Scientist: The target is an HTH arsR-type domain-containing protein from Arthrobacter alpinus: MCCVDRLYAKGRMMNYMPRIIRTEDPAWSDLVEAAVQALGNSVRAGVVRFLRSRPEGATKAEIRASLNILSTTLNGALDVLESTGVIKPRLRSEQGRRAIVFTLDTARCDELQQAWLDYVSGN

The starting binder is a nanobody: EVQLVESGGGLVQAGGSLRLSCVASGITVETSSLAWYRQPPGNERDWVATIYQKYTSYADSVKGRFTVSRDNAKNTLYLQMNSLEPEDTATYYCWDRSNGIWGQGTLVTVSS

A model of the two together, with the target as the first chain:
């Protein structure tokens, strides 16, 4: 919708291709879009993989140590995973300290994985 | 300095609605990952909803009843709460994960 207006108003053909294709594909649902946002990046996939074996969850520090990545990179991944519903935060208070613990919502994650598999399989 | 100020809490009958606001300064609401938490009396603070970019997520207990949104021009985050239940009684907090900043909270009391 708005992508087409941006391209034609100023002749900005160079930014045209990927977004127009996805916008005009009726099989590219909101669910498929969420799947790509949540799982279509190696860092985000790594976070999901790490959390799948940890039903009690993990803190940001634990995830960061496991993946050996920059804190800013992990913040971006957590933002997307949380907002798409793949991980759920909980506030944990111990001895006056407060920390966010992230758990995987396996049903949501499986739903998004299945949406992507359905799309690429032509279903 | 990042600052988050909640408002809109009050007393409401079960089945009613309220809209909470969180006015932000020192960050841009449009590009920030922001969340609502709530702390029921005598309990720990629990996650309610998160918004980042065009995506939102909700705790199971509020799905379908609560909607998080924002007004970028006013740099304000909202929580629209419908079909309120007595179990929704809590102090509601706005949270910015990147900076680790909480607002002061706004009290919502739902009477049966």
């Amino acid at each position: 919708m708005c992508c087409v207006d941006r391209l034609y108003a100023k002749g900005r053909m160079m930014n045209y291709m990927p977004r127009i294709i996805r916008t005009e594909d009726p099989a590219w649902s909101d669910l498929v879009e969420a799947a790509v946002q949540a799982l279509g990046n190696s860092v985000r996939a790594g976070v999901v993989r790490f959390l799948r074996s940890r039903p009690e969850g993990a803190t940001k520090a634990e995830i960061r140590a496991s993946l050996n990545i920059l804190s800013t990179t992990l913040n971006g991944a957590l933002d997307v995973l949380e907002s798409t519903g793949v991980i759920k935060p909980r506030l944990r208070s111990e001895q006056g300290r407060r920390a966010i613990v992230f758990t995987l919502d396996t049903a949501r994650c499986d739903e998004l994985q299945q949406a992507w598999l359905d799309y690429v399989s032509g279903n | 300095e990042v600052q988050l100020v909640e408002s809109g809490g009050g007393l409401v009958q079960a089945g009613g609605s309220l809209r909470l606001s969180c006015v932000a300064s020192g960050i841009t609401v449009e590009t920030s990952s922001l969340a609502w938490y709530r702390q029921p009396p005598g309990n720990e603070r629990d996650w309610v909803a998160t918004i980042y970019q065009k995506y939102t997520s909700y705790a199971d207990s509020v799905k379908g009843r609560f909607t998080v949104s924002r007004d970028n021009a006013k740099n304000t985050l909202y929580l629209q709460m419908n079909s309120l239940e007595p179990e929704d009684t809590a102090t509601y907090y706005c949270w910015d994960r990147s900076n680790g900043i909480w607002g002061q909270g706004t009290l919502v009391t739902v009477s049966s």

Where do they meet?

Colleague: The nanobody's CDR loops and framework face a largely helical patch that includes the target's Glu33, Asp79, Glu82 and Ser83, beside strand residues such as Lys88 and Ile100. Numbering is sequential along each chain, with no antibody scheme. Every structure and binding outcome here is a computer prediction, not a measurement.

Scientist: Take threonine in place of the binder's Ser33, arginine for Lys54 and tyrosine for Arg97. On the target, Ser33 hydrogen-bonds to Asp79, Lys54 pairs with Glu33, and Arg97 forms salt bridges with Asp79 and Glu82. Beneficial, detrimental or neutral?

Colleague: Predicted to be very detrimental, with no reliable pose. Tyrosine cannot replace arginine's charge between two acids, though any of the substitutions could contribute.

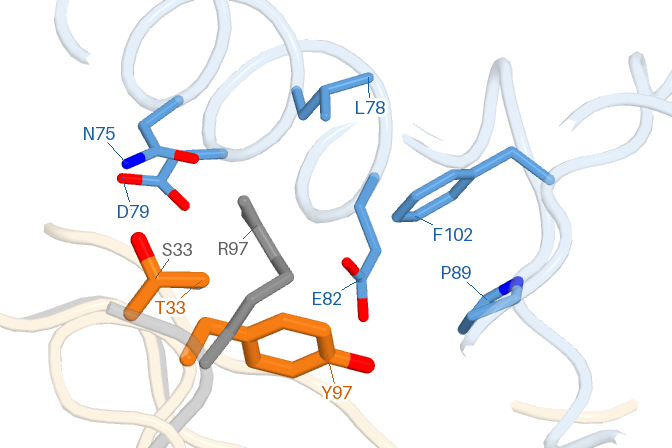
Binder Tyr97 and Thr33 overlaid on the earlier pose near target Asp79 and Glu82, with old side chains gray, new ones orange and target residues blue. These views use one predicted model apiece and draw its polar contacts as dashes; the text counts only contacts that most of the models share.

Scientist: Now tyrosine in place of Thr50, arginine for Tyr52 and histidine for Arg97. Thr50 hydrogen-bonds to the target's Glu82, and Tyr52 rests on its Asp79 and Val80. Harmful or helpful?

Colleague: Very harmful in the prediction, and the binding position is uncertain. Histidine is shorter than arginine and mostly uncharged, while tyrosine may crowd position 50.

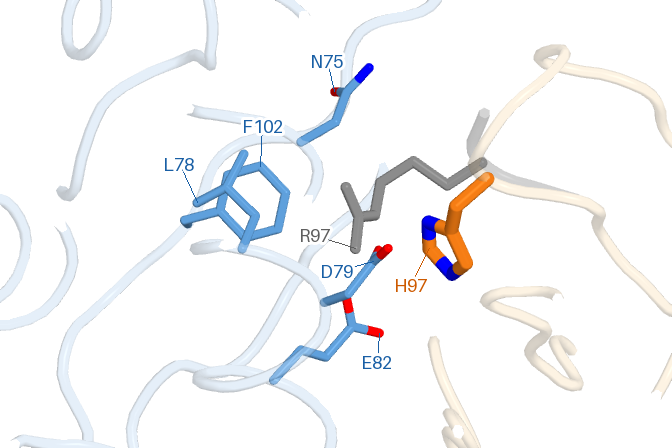
Binder His97 overlaid on the earlier pose near target Asp79 and Glu82.

Scientist: Does glutamine in place of Tyr55, with aspartate for Tyr58 and serine for Arg97, gain binding? Tyr55 lies against the target's Ala34, Gln37, Ser83 and Thr84, while Tyr58 grazes its Lys88.

Colleague: No, it loses much of its predicted binding, and no dependable pose emerges. Giving up both a broad ring contact and Arg97's salt bridges is a plausible cause.

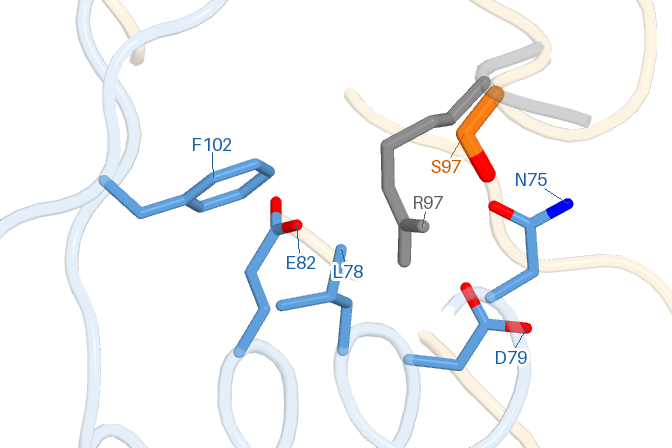
Binder Ser97 overlaid on the earlier pose near target Leu78, Asp79 and Glu82.

Scientist: Consider phenylalanine in place of Tyr52, with tyrosines for Ser57 and Arg97. Ser57 hydrogen-bonds to the backbone of the target's Glu82. Stronger binder, weaker binder or no change?

Colleague: A far weaker predicted binder, without a trustworthy pose. Arg97's charge is gone again, and a ring may not fit where the small serine sits.

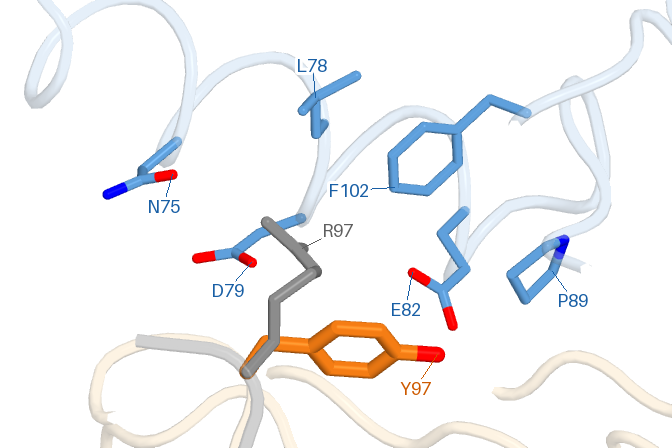
Binder Tyr97 overlaid on the earlier pose near target Asp79, Glu82 and Phe102.

Scientist: How would you label valine in place of Lys54, aspartate for Tyr55 and glycine for Arg97? The old residues reach the target's Glu33, the patch around Gln37, and Asp79 and Glu82, respectively.

Colleague: Strongly detrimental, as modelled, and its placement is unclear. Removing two positive charges and adding a negative one probably suits this acidic surface poorly.

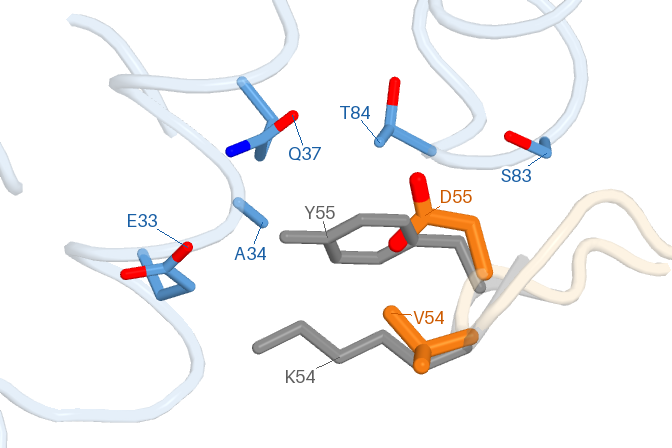
Binder Asp55 and Val54 overlaid on the earlier pose near target Glu33, Ala34 and Gln37.

Scientist: Is isoleucine in place of Tyr52, with tryptophan for Tyr55, helpful or harmful? Those rings cover the target's Val80 and Ala34, among others.

Colleague: It is predicted to do serious harm, leaving no convincing pose even with Arg97 intact. Shape may matter, since isoleucine is branched and tryptophan is larger than tyrosine.

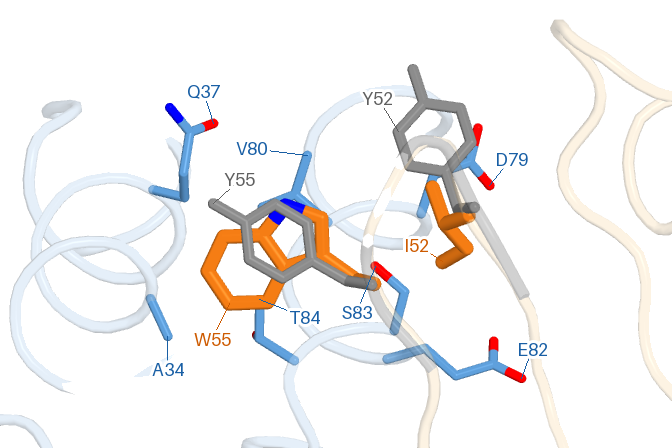
Binder Trp55 and Ile52 overlaid on the earlier pose near target Ala34, Gln37 and Val80.

Scientist: Would arginines in place of Ser33 and Tyr58, which touch the target's Asp79 and Lys88 respectively, make a gain-of-binding variant?

Colleague: No, predicted binding falls steeply and the pose is unresolved. Arginine may be too large at 33, or repelled by the target's lysine at 58. The starting design is still the current lead.

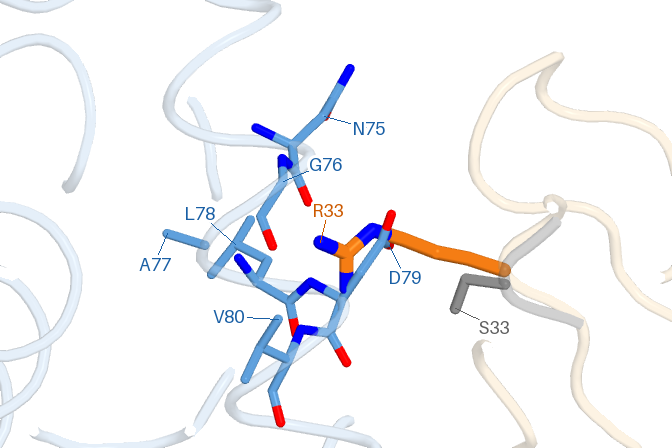
Binder Arg33 overlaid on the earlier pose near target Asn75 and Asp79.

Scientist: Next is leucine in place of Ser33 and phenylalanine for Tyr52, both of which contact the target's Asp79. Stronger, weaker or unchanged?

Colleague: Much stronger in the prediction, so this becomes the current lead. Leu33 trades the hydrogen bond for packing against the target's Asp79 and Glu82, and Phe52 keeps tyrosine's contacts. The binder's Arg97 gains contact with the target's Phe102 and loses its packing on Asp79. The fit may be better, but neither substitution can claim the credit alone.

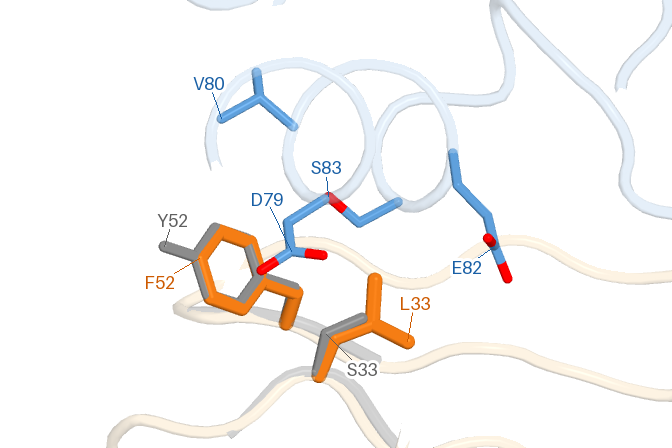
Binder Phe52 and Leu33 beside target Asp79, Val80 and Glu82.

Scientist: What label fits phenylalanine in place of Tyr55, the ring against the target's Ala34, Gln37, Ser83 and Thr84?

Colleague: Beneficial, by prediction, and it joins the current lead. Phe55 keeps those contacts and also touches the target's Glu33. The patch seems to suit a plain ring, perhaps because there is no hydroxyl to strip of water.

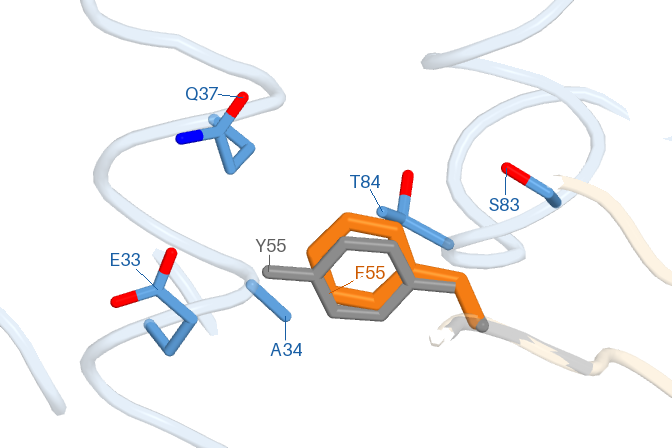
Binder Phe55 beside target Glu33, Ala34, Gln37, Ser83 and Thr84.

Scientist: Try isoleucine in place of Leu33, valine for Phe52 and asparagine for Ser57. Together the old residues cover the target's Asp79, Val80, Glu82 and Ser83. Harmful or helpful?

Colleague: Very harmful to the modelled complex, which has no reliable arrangement. As in the isoleucine design at 52, a branched side chain replaces the ring, though other substitutions again cloud the cause.

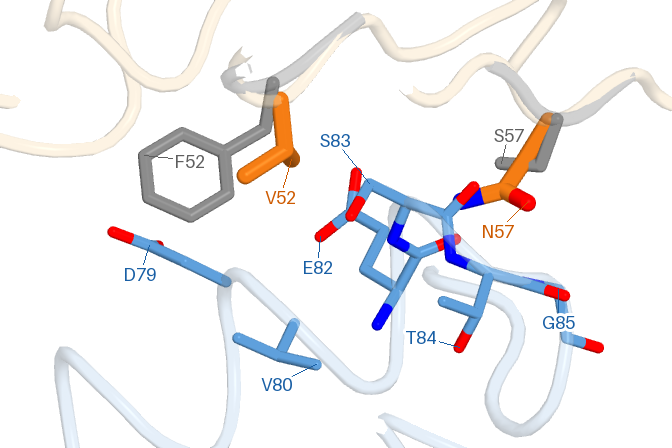
Binder Asn57 and Val52 overlaid on the earlier pose near target Val80, Glu82 and Ser83.

Scientist: Is binding gained with arginine in place of Leu33, leucine for Thr50 and aspartate for Tyr58? Leu33 and Thr50 meet the target's Glu82, and Tyr58 now makes a backbone hydrogen bond with its Lys88.

Colleague: No, a large loss is predicted, with no credible pose. Leucine cannot supply threonine's hydrogen bond, and arginine may again crowd position 33.

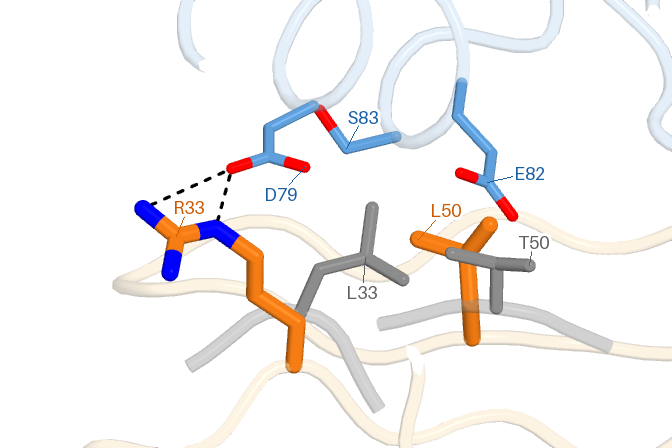
Binder Leu50 and Arg33 with target Asp79, Glu82 and Ser83.

Scientist: Sort this design: threonine in place of Phe55, asparagine for Tyr58 and tyrosine for Trp95. Phe55 spans the patch around the target's Gln37, Tyr58 bonds to its Lys88, and Trp95 leans on its Ile100.

Colleague: A much weaker predicted binder. Thr55 hydrogen-bonds to the target's Ser83 but gives up the ring's other contacts. Asn58 only brushes Lys88, while Tyr95 still meets Ile100. One new hydrogen bond probably cannot repay the lost contact.

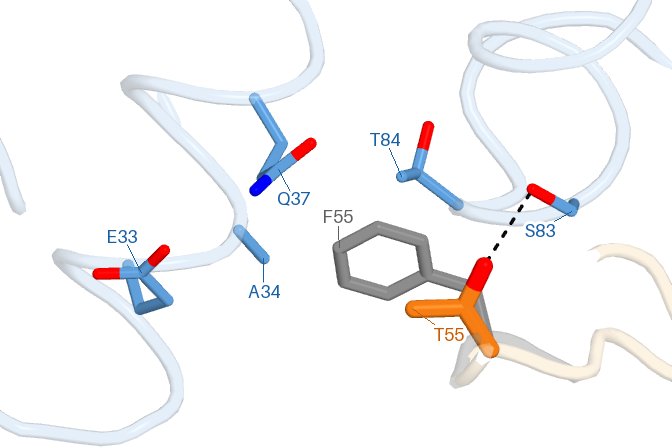
Binder Thr55 with target Ala34, Gln37, Ser83 and Thr84.

Scientist: And serine in place of Thr28, a CDR1 residue with no lasting target contact? Beneficial, detrimental or neutral?

Colleague: Neutral in the prediction, so the current lead keeps threonine. Serine makes no stable contact either, which likely explains it.

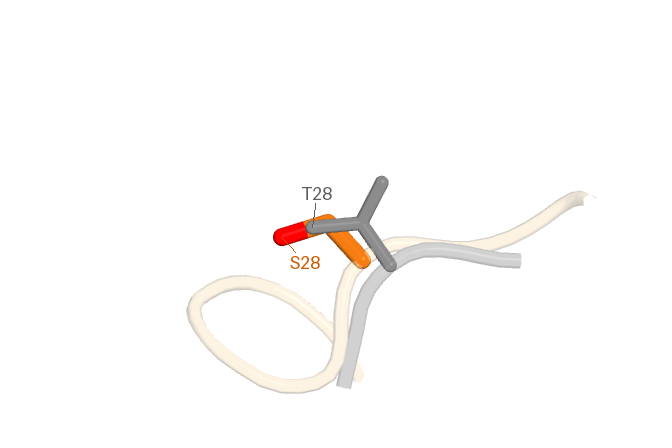
Binder Ser28, with no target residue near enough to draw.

Scientist: Does threonine in place of Ser57, with asparagine for Arg97, help or harm? Both contact the target's Glu82, and Arg97 also reaches its Leu78, Asp79 and Phe102.

Colleague: It does great harm to predicted binding, and the pose is in doubt. Short, neutral asparagine cannot form the salt bridges, though threonine's extra methyl could also matter.

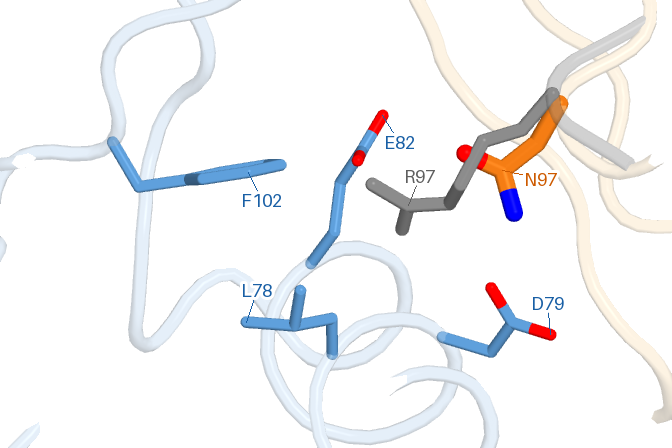
Binder Asn97 overlaid on the earlier pose near target Leu78, Asp79, Glu82 and Phe102.

Scientist: Consider serine in place of Leu33, lysine for Ser98 and glutamate for Gly100. Leu33 sits against the target's Asp79 and Glu82, while the two CDR3 residues have no persistent contacts. Is this a gain-of-binding variant?

Colleague: Yes, it gains predicted binding and becomes the current lead. Ser33 restores the hydrogen bond to the target's Asp79. The binder's Lys98 just grazes the target's Asn75, and its Glu100 just grazes the target's Lys60. Favorable charges may help, but such faint contacts do not show which substitution matters.

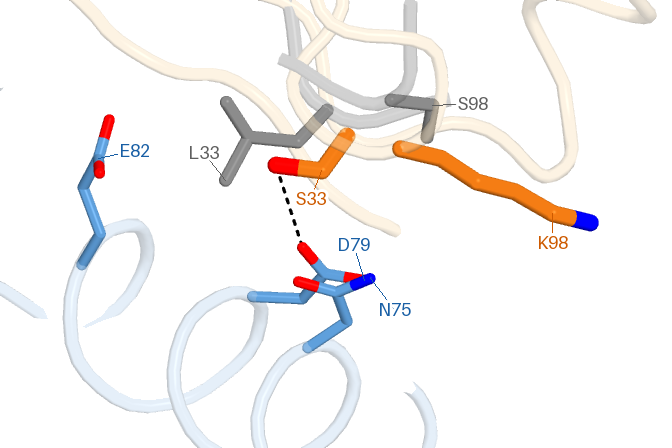
Binder Ser33 and Lys98 beside target Asn75, Asp79 and Glu82.

Scientist: Where does tyrosine in place of Phe52, against the target's Asp79 and Val80, fall: stronger, weaker or no change?

Colleague: Essentially no predicted change, and Phe52 stays. Tyrosine makes the same contacts, so the hydroxyl seems unimportant here. With Leu33 also dispensable in this background, the large earlier gain from that pair has no simple explanation.

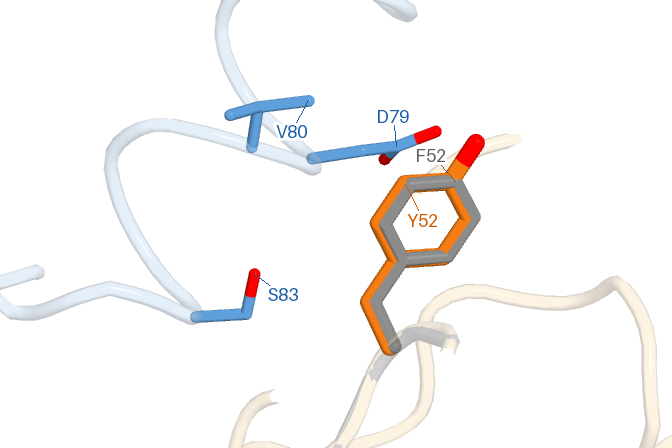
Binder Tyr52 beside target Asp79, Val80 and Ser83.

Scientist: Give a label to tyrosine in place of Ser33, the hydrogen-bond partner of the target's Asp79.

Colleague: Highly detrimental, as predicted. Tyr33 packs against the target's Asp79 and Glu82 and hydrogen-bonds to Glu82. However, the binder's Thr50 loses its hold on that glutamate, and Phe55 loses the target's Glu33. A position that accepts serine or leucine seems unable to fit a ring without disturbing its neighbors.

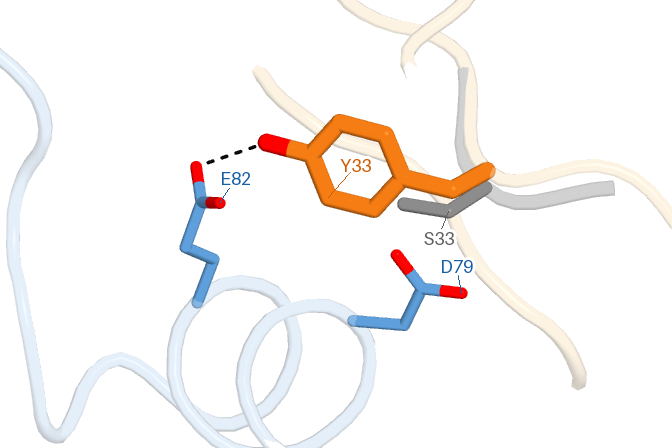
Binder Tyr33 beside target Asp79 and Glu82.

Scientist: Are asparagines in place of Lys54 and Arg97 harmful or helpful? Lys54 pairs with the target's Glu33, and Arg97 with its Asp79 and Glu82.

Colleague: Severely harmful in the prediction, and the nanobody shifts. Asn54 has no lasting contact, while Asn97 hydrogen-bonds to the target's Asp79 and, through backbone, Lys60. The binder's Glu100 gains a salt bridge with Lys60, but that apparently cannot replace those lost.

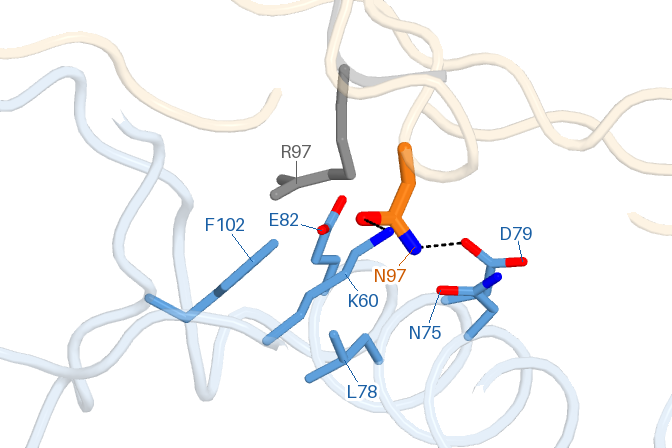
Binder Asn97 with target Lys60, Asp79 and Glu82.

Scientist: Does tyrosine in place of the binder's Lys98, which only skims the target's Asn75, gain binding?

Colleague: No, predicted binding drops sharply. Tyr98 packs against the target's Asn75 and Asp79, hydrogen-bonds to Asp79 and makes a backbone bond with Lys60. Meanwhile, the binder's Ser33, Trp47 and Thr50 lose packing against the target's Asp79, Lys88 and Ser83, respectively. The ring may disturb the established fit, and the lost charge could also count. More contacts need not mean better predicted binding.

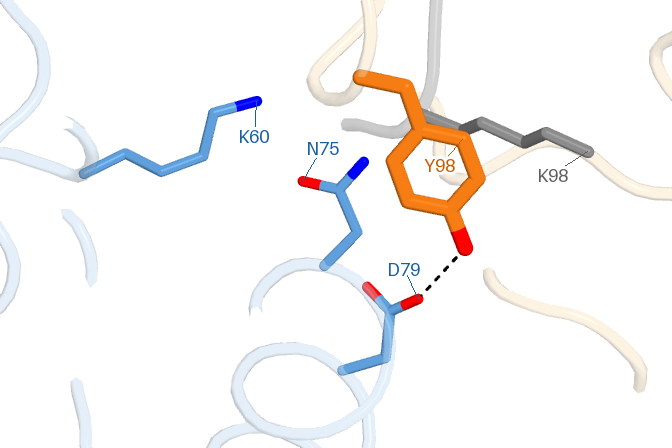
Binder Tyr98 beside target Lys60, Asn75 and Asp79.

Scientist: Which design is best overall?

Colleague: The current lead, which differs from the start by Phe52, Phe55, Lys98 and Glu100. Its modelled interface is confident, and its predicted binding is far better than the starting design's.

Its sequence is: EVQLVESGGGLVQAGGSLRLSCVASGITVETSSLAWYRQPPGNERDWVATIFQKFTSYADSVKGRFTVSRDNAKNTLYLQMNSLEPEDTATYYCWDRKNEIWGQGTLVTVSS

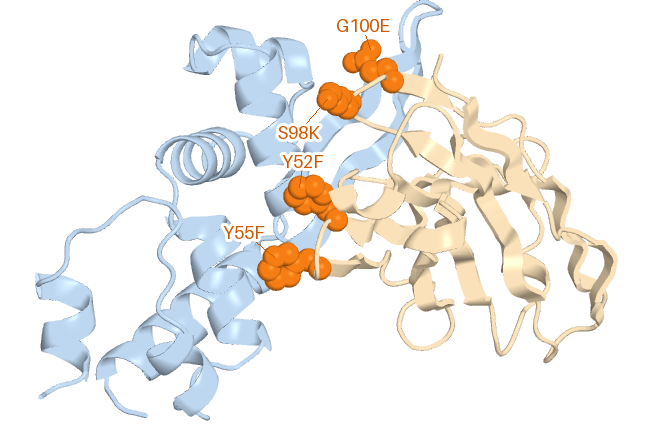
The whole final complex, with the target pale blue, the binder pale orange and side chains that differ from the start as orange spheres.

Scientist: So what does this target want from a binder?

Colleague: The predictions favor positive charges placed against its acids: the binder's Arg97 at the target's Asp79 and Glu82, and Lys54 at Glu33. Every design replacing either fares much worse, although neither is ever changed alone.

They also favor rings at the binder's positions 52 and 55. Phenylalanine or tyrosine serves at 52, over the target's Val80, while phenylalanine is preferred at 55, against its Ala34 and Gln37. Small hydroxyl side chains at binder positions 33, 50 and 57 supply hydrogen bonds to the target's Asp79 and Glu82, though leucine also fits at 33. The binder's Trp47 and Trp95 cover the target's Pro89 and Ile100, and its Lys98 and Glu100 are worth keeping at the edge, with their separate roles unproven.

The predictions argue against tyrosine at binder positions 33 and 98, where new contacts come at the cost of existing ones. On the less certain evidence of combined substitutions, they also disfavor losing either ring, enlarging positions 50 or 57, or removing the charges that face the target's acids.